Q: How does an antibody grip a site where arginines crowd among acidic side chains, hydrophobic patches and exposed backbone? The target is the flagellar operon protein YvyF from Syntrophomonadaceae. Each chain is numbered sequentially, without an antibody numbering scheme.

Target: MNANLKNCPQCGRLFSPGSRNICNRCLEKEEEEYMTVRRYVRDHPGASIFEASEETGVEEEKIMQFIRDGRLVTRGFKGVLQCEGCGKPINNGRFCDDCINERNNAIYGAARQPKPQPEPDRKPPSVGKRSERMHVRD

Starting antibody Fv: VH: QVQLLQSGAELVRPGSSVKISCKASGYTFTDVQMHWVKQRPGQGLEWIGQIIPFFDIVHYNGNFRDKATLTADKSSSTAYMHLSSLTSEDSAVYFCARNDSLDPDEDYWGQGTLVTVSA VL: DIQMTQSPASLSVSVGETVTITCRASENIFNFLIWYQQKQGKSPQLLVYAADNLADGVPSRFSGSGSGTQYSLKINSLQSEDFGSYYCQHHFGPPSTFGAGTKLEIK

Predicted starting complex, target first:
């Protein structure tokens, strides 16, 4: 009957999914964040993702997701990059995480590996506070 | 002075394909997503999909995923829609548009492109 | 996908009457709703944005209202130039679906 209940990936609350896969409470918060970022970007042409994040309190990755979903225009943003593998927006580096994983799988899959090899201990940062890079512990 | 100028009417046979263009002027083409809308004669408006030209990211209405392919040429500020495997159900006027439910100054429509699929 | 249920599908009314057209969204669209007027053979024309804001040049006899899942377009004291088709559309996220439309005809 109501077997379609799921846990919200953001807050853990049980909910019935609609067009979005987060609960209504998290969705309302996200829409408030979207409106705040949209307002800031309209008022400050040439803002960076980092600046918009610092000034609005909305995480950079969330701002990037608004852009990827086509909800937030890219007009005036400084420092938004395209992934050289698939073209999707990224905050730093040359490739998105998915394309890095695909390249790593192709490299290791194409090479014969007669003995175990260490996994790559680097992850390219997908989001950074200062638009430089984000360290990931290996 | 934002203008969306679409390619001219098409008369095509069933089973063929057509590519409709939408040339944008009066704004920076990569700044805003472009929408495509279908309207069959005497029928309502149907959203086909959108493209974000800067990233070539496309979102489709599921009903059109196997019918329409959206692309953009940043160098010519032109969006394209390719319709494949045409049937009489594809006979319609097709619009490109840029619009935003929160900003009336972002609402611009192309003049429409009539596609007629006839044996 | 968010479904937009628009009613009525058609109306036959006289000049001077008041008309209300409704759109119901299958889930909250947070006032990301547009109303369009379309004359036969023309592109849609913006009437209302953000659910209740009139676009420039739209006569004050038009008004939009609603929130959440329920939205309405009202035309007071209908004029002869108001006949045509009306559509709601949401922009909450793709797909940005339209209502089925309302054909407004002179009685």
């Amino acid at each position: 009957m109501n077997a379609n209940l799921k846990n919200c990936p953001q807050c853990g609350r049980l909910f019935s999914p609609g067009s979005r896969n987060i609960c209504n409470r998290c969705l309302e918060k996200e829409e408030e964040e979207y409106m705040t970022v949209r307002r800031y970007v309209r008022d400050h042409p040439g803002a960076s993702i980092f600046e918009a994040s610092e000034e609005t309190g909305v995480e950079e990755e969330k701002i990037m997701q608004f852009i990827r979903d086509g909800r937030l225009v890219t007009r005036g943003f400084k420092g938004v990059l395209q992934c050289e593998g698939c073209g999707k927006p990224i905050n730093n580096g040359r490739f998105c995480d998915d394309c890095i994983n695909e390249r790593n799988n192709a490299i290791y899959g194409a090479a014969r590996q007669p003995k175990p090899q260490p996994e790559p201990d680097r992850k390219p940062p997908s989001v950074g506070k200062r638009s430089e890079r984000m360290h990931v512990r290996d | 002075q934002v203008q969306l100028l679409q390619s001219g009417a098409e008369l095509v046979r069933p089973g063929s394909s057509v590519k409709i263009s939408c040339k944008a002027s009066g704004y920076t083409f990569t700044d805003v997503q472009m929408h495509w809308v279908k309207q069959r004669p005497g029928q309502g408006l149907e959203w086909i999909g959108q493209i974000i030209p800067f990233f070539d990211i496309v979102h489709y209405n599921g009903n059109f995923r196997d019918k329409a392919t959206l692309t953009a040429d940043k160098s010519s500020s032109t969006a394209y829609m390719h319709l494949s495997s045409l049937t009489s159900e594809d006979s319609a006027v097709y619009f490109c548009a840029r619009n935003d439910s929160l900003d009336p100054d972002e609402d611009y429509w192309g003049q429409g492109t009539l596609v007629t699929v006839s044996a | 996908d968010i479904q937009m249920t628009q009613s009525p599908a058609s109306l036959s009314v006289s000049v001077g009457e008041t008309v209300t057209i409704t759109c119901r969204a299958s889930e909250n669209i947070f006032n990301f709703l547009i109303w369009y007027q379309q004359k036969q053979g023309k592109s849609p024309q913006l009437l209302v944005y953000a659910a209740d804001n009139l676009a420039d040049g739209v006569p004050s006899r038009f008004s939009g209202s609603g929130s959440g899942t329920q939205y309405s377009l009202k035309i007071n004291s209908l004029q002869s130039e108001d006949f045509g088709s009306y559509y709601c559309q949401h922009h909450f996220g793709p797909p940005s679906t339209f209502g089925a439309g309302t054909k407004l005809e002179i009685k």

A: It has to accommodate those charges while matching the surface's shape and hydrogen bonds. All structures and effects here are computed predictions, with no binding measurements behind them.

Q: Heavy Q33 hydrogen-bonds to the target's G70 backbone, and heavy R98 sits near the like-charged target R75. What do heavy Q33R and R98A do together?

A: They are predicted to diminish binding. Heavy R33 keeps the bond, but the pose shifts and heavy D100 loses its salt bridge to target R38. Neither replacement can be blamed alone.

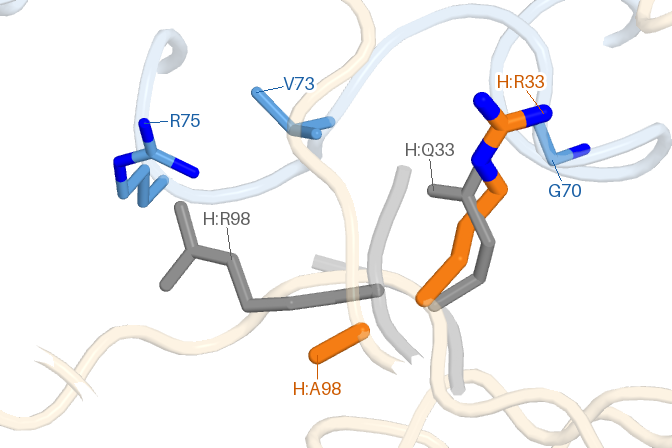
Heavy Q33R and R98A with target G70, V73 and R75, showing old side chains in gray, new ones in orange and target residues in blue. Dashes in these pictures mark polar contacts in a single prediction; some don't hold up in repeat predictions, and the text doesn't count them.

Q: Heavy D100 pairs with target R38, which heavy D103 only grazes. What about heavy D100Y with D103Y?

A: This variant is predicted to destabilize the complex severely, and no reliable pose emerges. Trading two acids for bulky rings may suit this arginine-rich surface poorly.

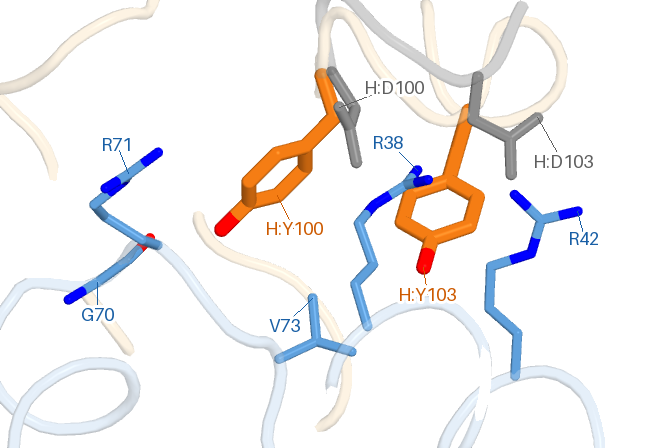
Heavy D100Y and D103Y laid onto the earlier pose, with target R38, R42 and R71.

Q: Heavy D31 rests against target R75. How does heavy D31R fare?

A: It is predicted to diminish binding. The arginine contacts target T74 and R75, but heavy T30 loses its backbone hydrogen bond to T74. Repulsion between the arginines may contribute.

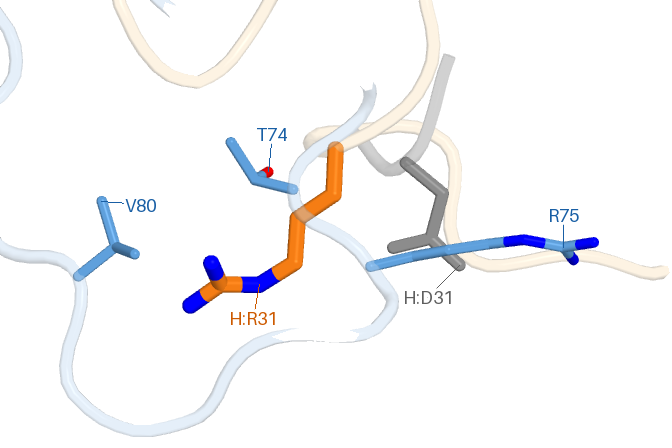
Heavy D31R with target T74, R75 and V80.

Q: Heavy I57 lies against target R68, and light P94 just brushes target D69. What follows from heavy I57T plus light P94K?

A: The pair is predicted to diminish binding sharply, leaving the pose uncertain. Lost hydrophobic contact or added positive charge could be responsible, but the two are not separated.

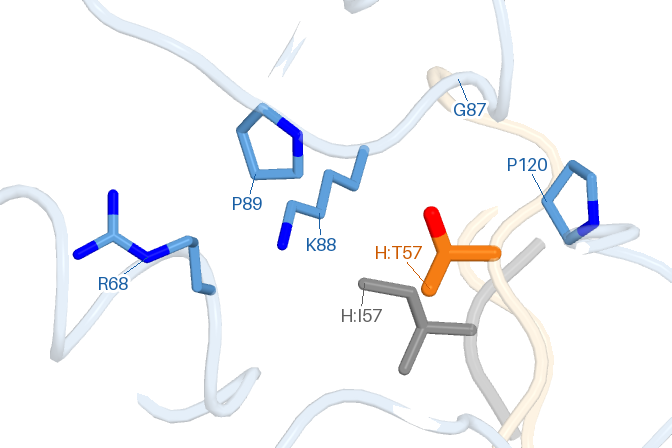
Heavy I57T with target R68, K88 and P89.

Q: Back at heavy D31, beside target R75, what does heavy D31N do?

A: It is predicted to destabilize the complex. The asparagine's backbone bonds to target T74, while heavy T30 again lets go. Since both arginine and a similarly sized neutral amide fall short, the negative charge probably helps here.

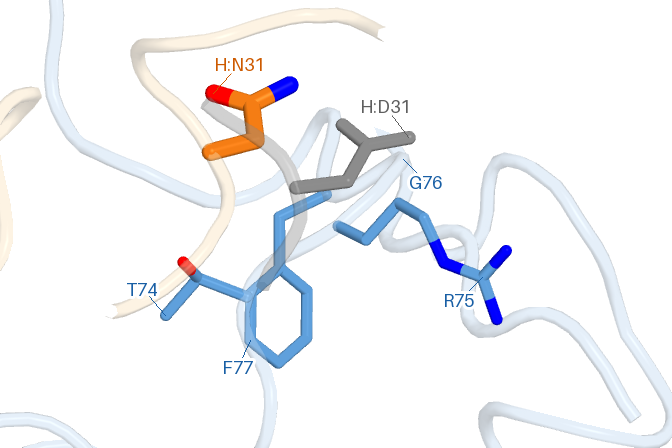
Heavy D31N with target T74, R75 and G76.

Q: Light F30 covers target L27, E28 and E31 on a helix. And light F30I?

A: That replacement is predicted to destabilize the complex greatly, with no dependable pose. Isoleucine is also hydrophobic, so the ring's broad, flat shape may be what matters.

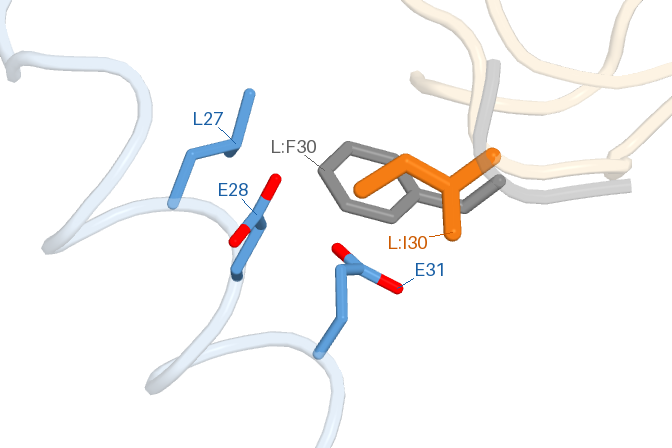
Light F30I with target L27, E28 and E31.

Q: Heavy S101, in CDR-H3, has no lasting contact with the target. What happens with heavy S101T?

A: It is predicted to boost binding, and this variant becomes the current lead. Threonine rests on target R71 and hydrogen-bonds to the backbones of R71 and V73. In the shifted pose, heavy D100 switches from target R38 to R75, and heavy R98 no longer sits near R75. The added methyl may fill space while orienting the hydroxyl.

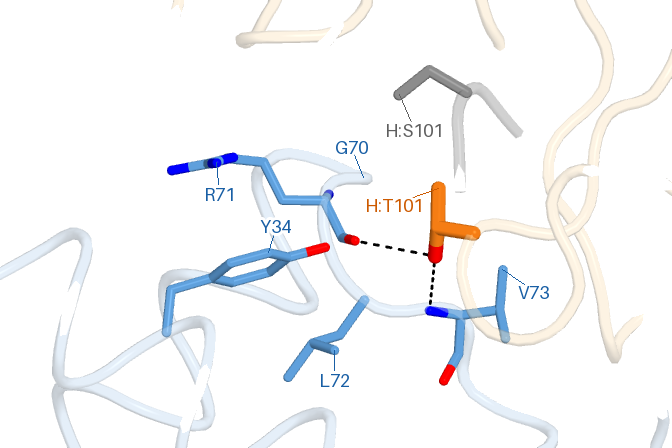
Heavy S101T with target Y34, R71 and V73, the old binder laid onto the new pose.

Q: Heavy F55, in CDR-H2, touches target I67, T74, V80, Q82 and P89. How does heavy F55L compare with the current lead?

A: Leucine is predicted to diminish binding. It settles against target M64, I67, R68 and L81, the pose moves, and heavy T101 loses its bond to target R71. The smaller side chain may seat the neighboring loops differently.

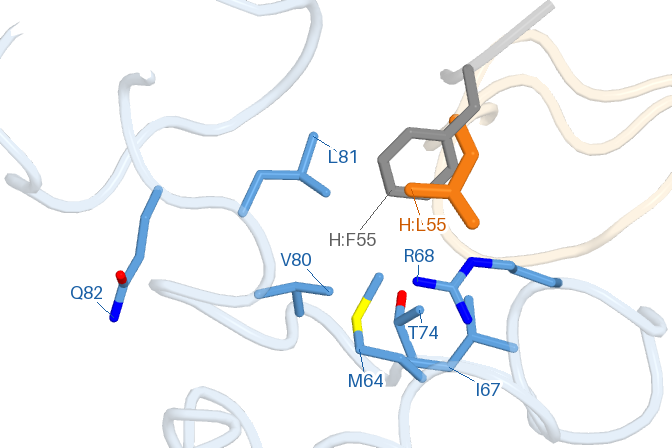
Heavy F55L with target M64, I67, R68 and L81.

Q: Heavy D103 now forms a salt bridge with target R75. What comes of heavy D103P?

A: This is predicted to diminish binding greatly. Proline makes no consistent contact, and the pose shifts. Losing the charge and constraining the loop's backbone are both plausible causes.

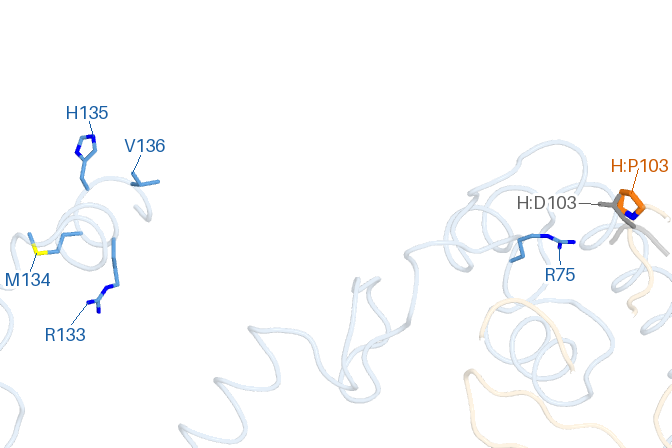
Heavy D103P with target R75, R133 and M134.

Q: Heavy Q33 touches target G70 and bonds to its backbone, while light G93 has no regular partner. What about heavy Q33N with light G93H?

A: Together they are predicted to stabilize the complex, and both join heavy S101T in the current lead. Heavy N33 retains the backbone bond in an adjusted pose. Light H93 lies against target R20 and R71 and hydrogen-bonds to both, plausibly because neutral histidine can accept a bond from arginine. Neither replacement's share is isolated.

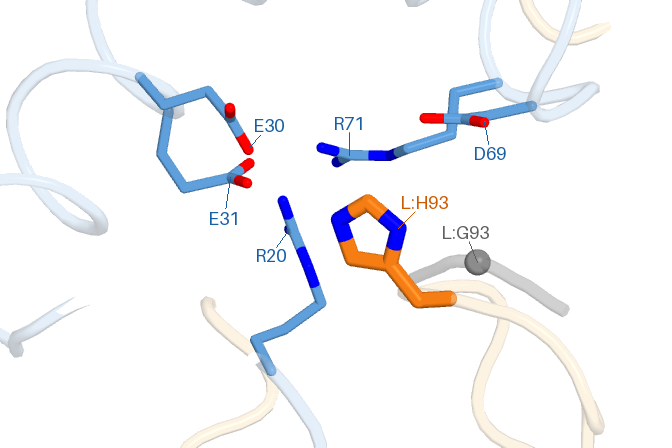
Light G93H with target R20, E31 and R71.

Q: Heavy I51 makes no persistent target contact. Does heavy I51L matter?

A: Predicted binding is essentially unchanged, and the current lead stays. Leucine also remains off the target, although heavy D31 loses a backbone bond to target T74.

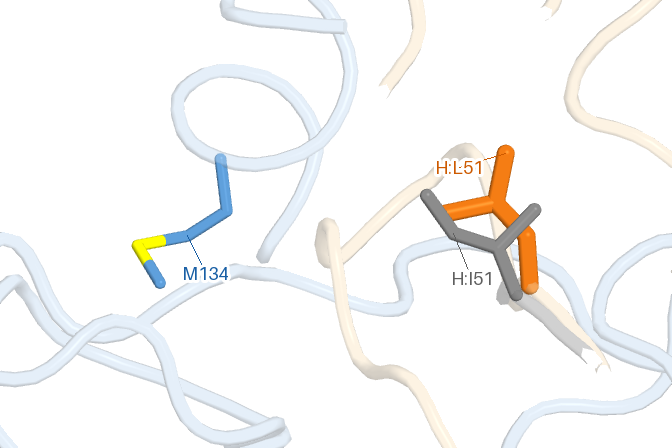
Heavy I51L with target M134.

Q: Heavy F55 now meets target M64, I67 and T74, and light F32 meets target Y34 and M35. What if heavy F55L accompanies light F32H?

A: Predicted stability holds about level, so neither is kept. The pose shifts, with heavy L55 touching target V80. Light H32 stays on target Y34 and hydrogen-bonds to E31 and R71. Those bonds might offset a cost from leucine, though the background differs from the earlier F55L variant.

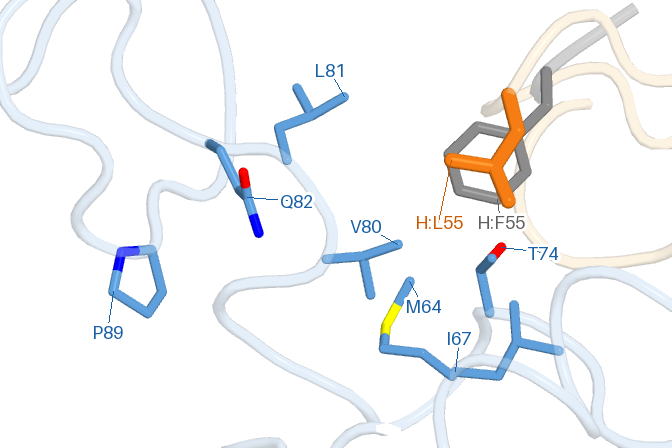
Heavy F55L with target M64, I67, T74 and V80.

Q: Heavy V32 leans on target V73. And heavy V32I?

A: It makes no appreciable difference to predicted binding and is not carried forward. Isoleucine only skims target V73 and R75, so the extra carbon seems to add little.

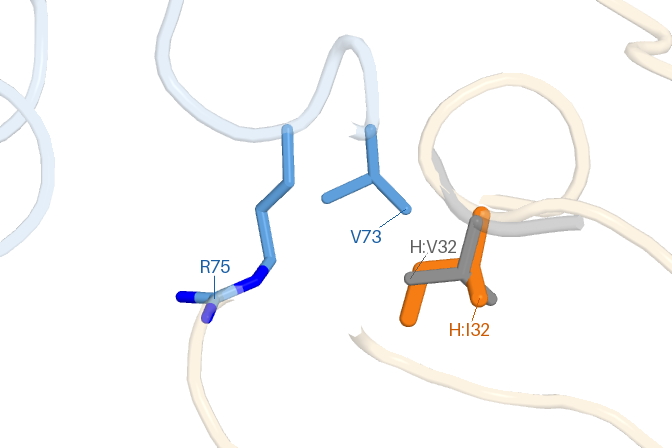
Heavy V32I with target V73 and R75.

Q: What does heavy D103E do, lengthening an acid that pairs with target R75?

A: The complex is predicted to be about as stable, and aspartate stays. Glutamate makes only glancing contact with target R42 and R75. That salt bridge thus appears dispensable, so proline's penalty may reflect loop shape or overall charge.

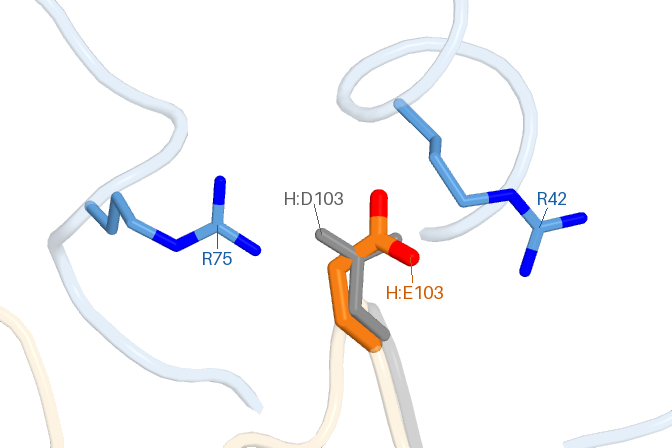
Heavy D103E with target R42 and R75.

Q: Heavy D56 has no settled partner on the target. How does heavy D56Y fare?

A: Predicted binding stays much the same, as does the choice of current lead. Tyrosine finds no partner either, which may explain the indifference, though light F92 loses contact with target L27.

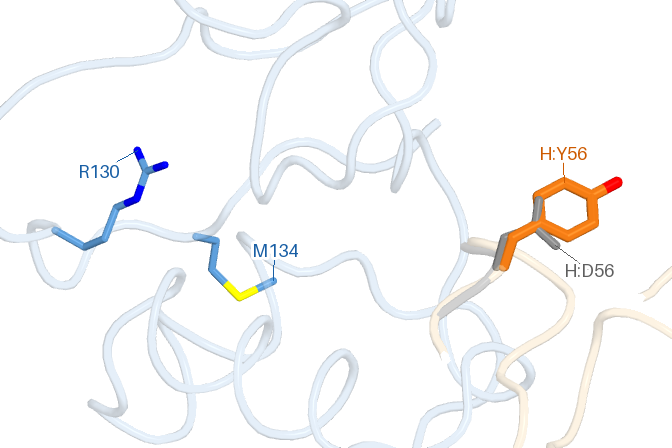
Heavy D56Y with target R130 and M134.

Q: Heavy D100 has a salt bridge to target R75. What about heavy D100N?

A: The amide is predicted to destabilize the complex. It holds no steady contact, heavy R98 again lies near target R75, and heavy D31 loses its bonds to target T74. With size nearly unchanged, charge is the likely cause, consistent with the double tyrosine variant.

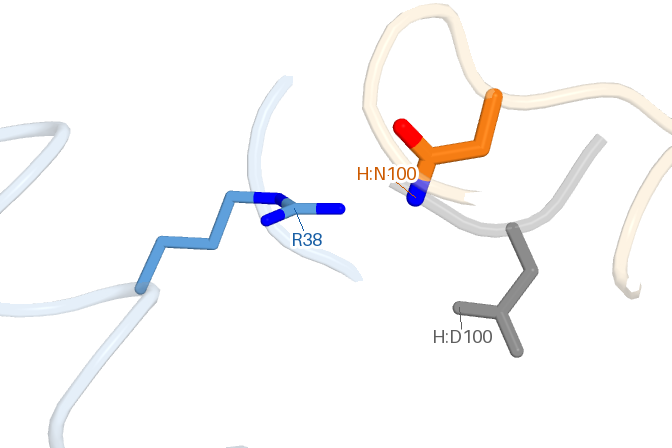
Heavy D100N with target R38, the old binder laid onto the new pose.

Q: Light F92 contacts target L27, E31 and R71, and its backbone bonds to R71. What does light F92Y change?

A: Predicted binding is about equal, so phenylalanine remains. Tyrosine adds a hydrogen bond to target E31 but gives up contact with L27, perhaps an even trade.

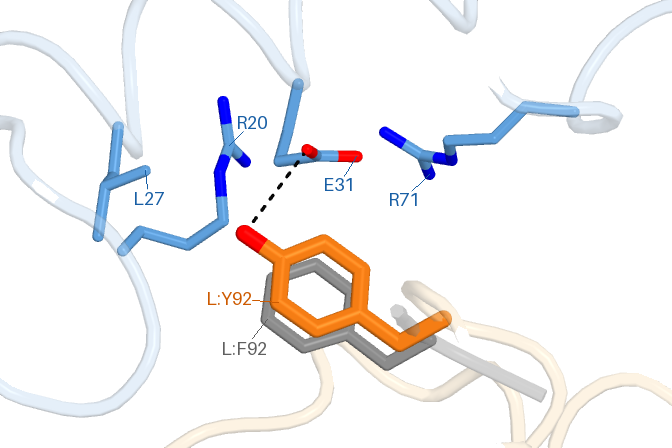
Light F92Y with target L27, E31 and R71.

Q: Which design comes out best overall?

A: The one carrying heavy Q33N, heavy S101T and light G93H. Relative to the start, that combination is predicted to boost binding greatly.

Final antibody Fv: VH: QVQLLQSGAELVRPGSSVKISCKASGYTFTDVNMHWVKQRPGQGLEWIGQIIPFFDIVHYNGNFRDKATLTADKSSSTAYMHLSSLTSEDSAVYFCARNDTLDPDEDYWGQGTLVTVSA VL: DIQMTQSPASLSVSVGETVTITCRASENIFNFLIWYQQKQGKSPQLLVYAADNLADGVPSRFSGSGSGTQYSLKINSLQSEDFGSYYCQHHFHPPSTFGAGTKLEIK

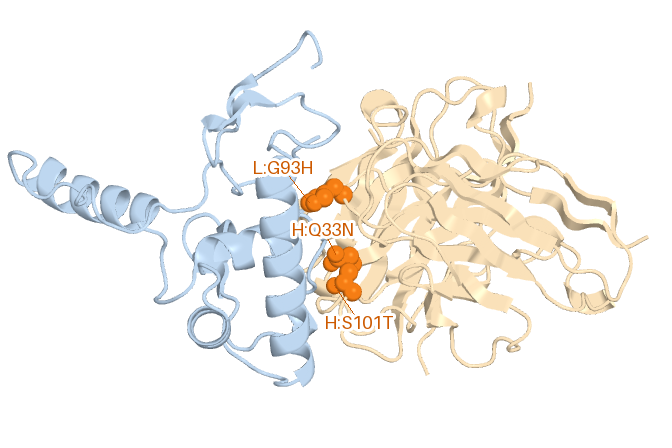
The whole final complex, with the target pale blue, the binder pale orange and the side chains that differ from the start as orange spheres.

Q: What does this target want from a binder?

A: The predictions favor small polar side chains against its exposed backbone: heavy T101 at target R71 and V73, and heavy N33 at target G70. The latter is favored in combination with light H93, which reaches target R20 and R71. Around target R75 they favor acids, with aspartate at heavy 31 and 100, and either aspartate or glutamate at heavy 103.

They also favor an aromatic ring at light 30, against the target's helix. Phenylalanine is the safer choice at heavy 55, although leucine is tolerated alongside light H32, and light 92 accepts phenylalanine or tyrosine. They disfavor neutralizing or reversing those acidic charges, placing proline at heavy 103, and combining heavy I57T with light P94K. Replacements at heavy 51 and 56, which lack steady target contacts, bring no predicted gain.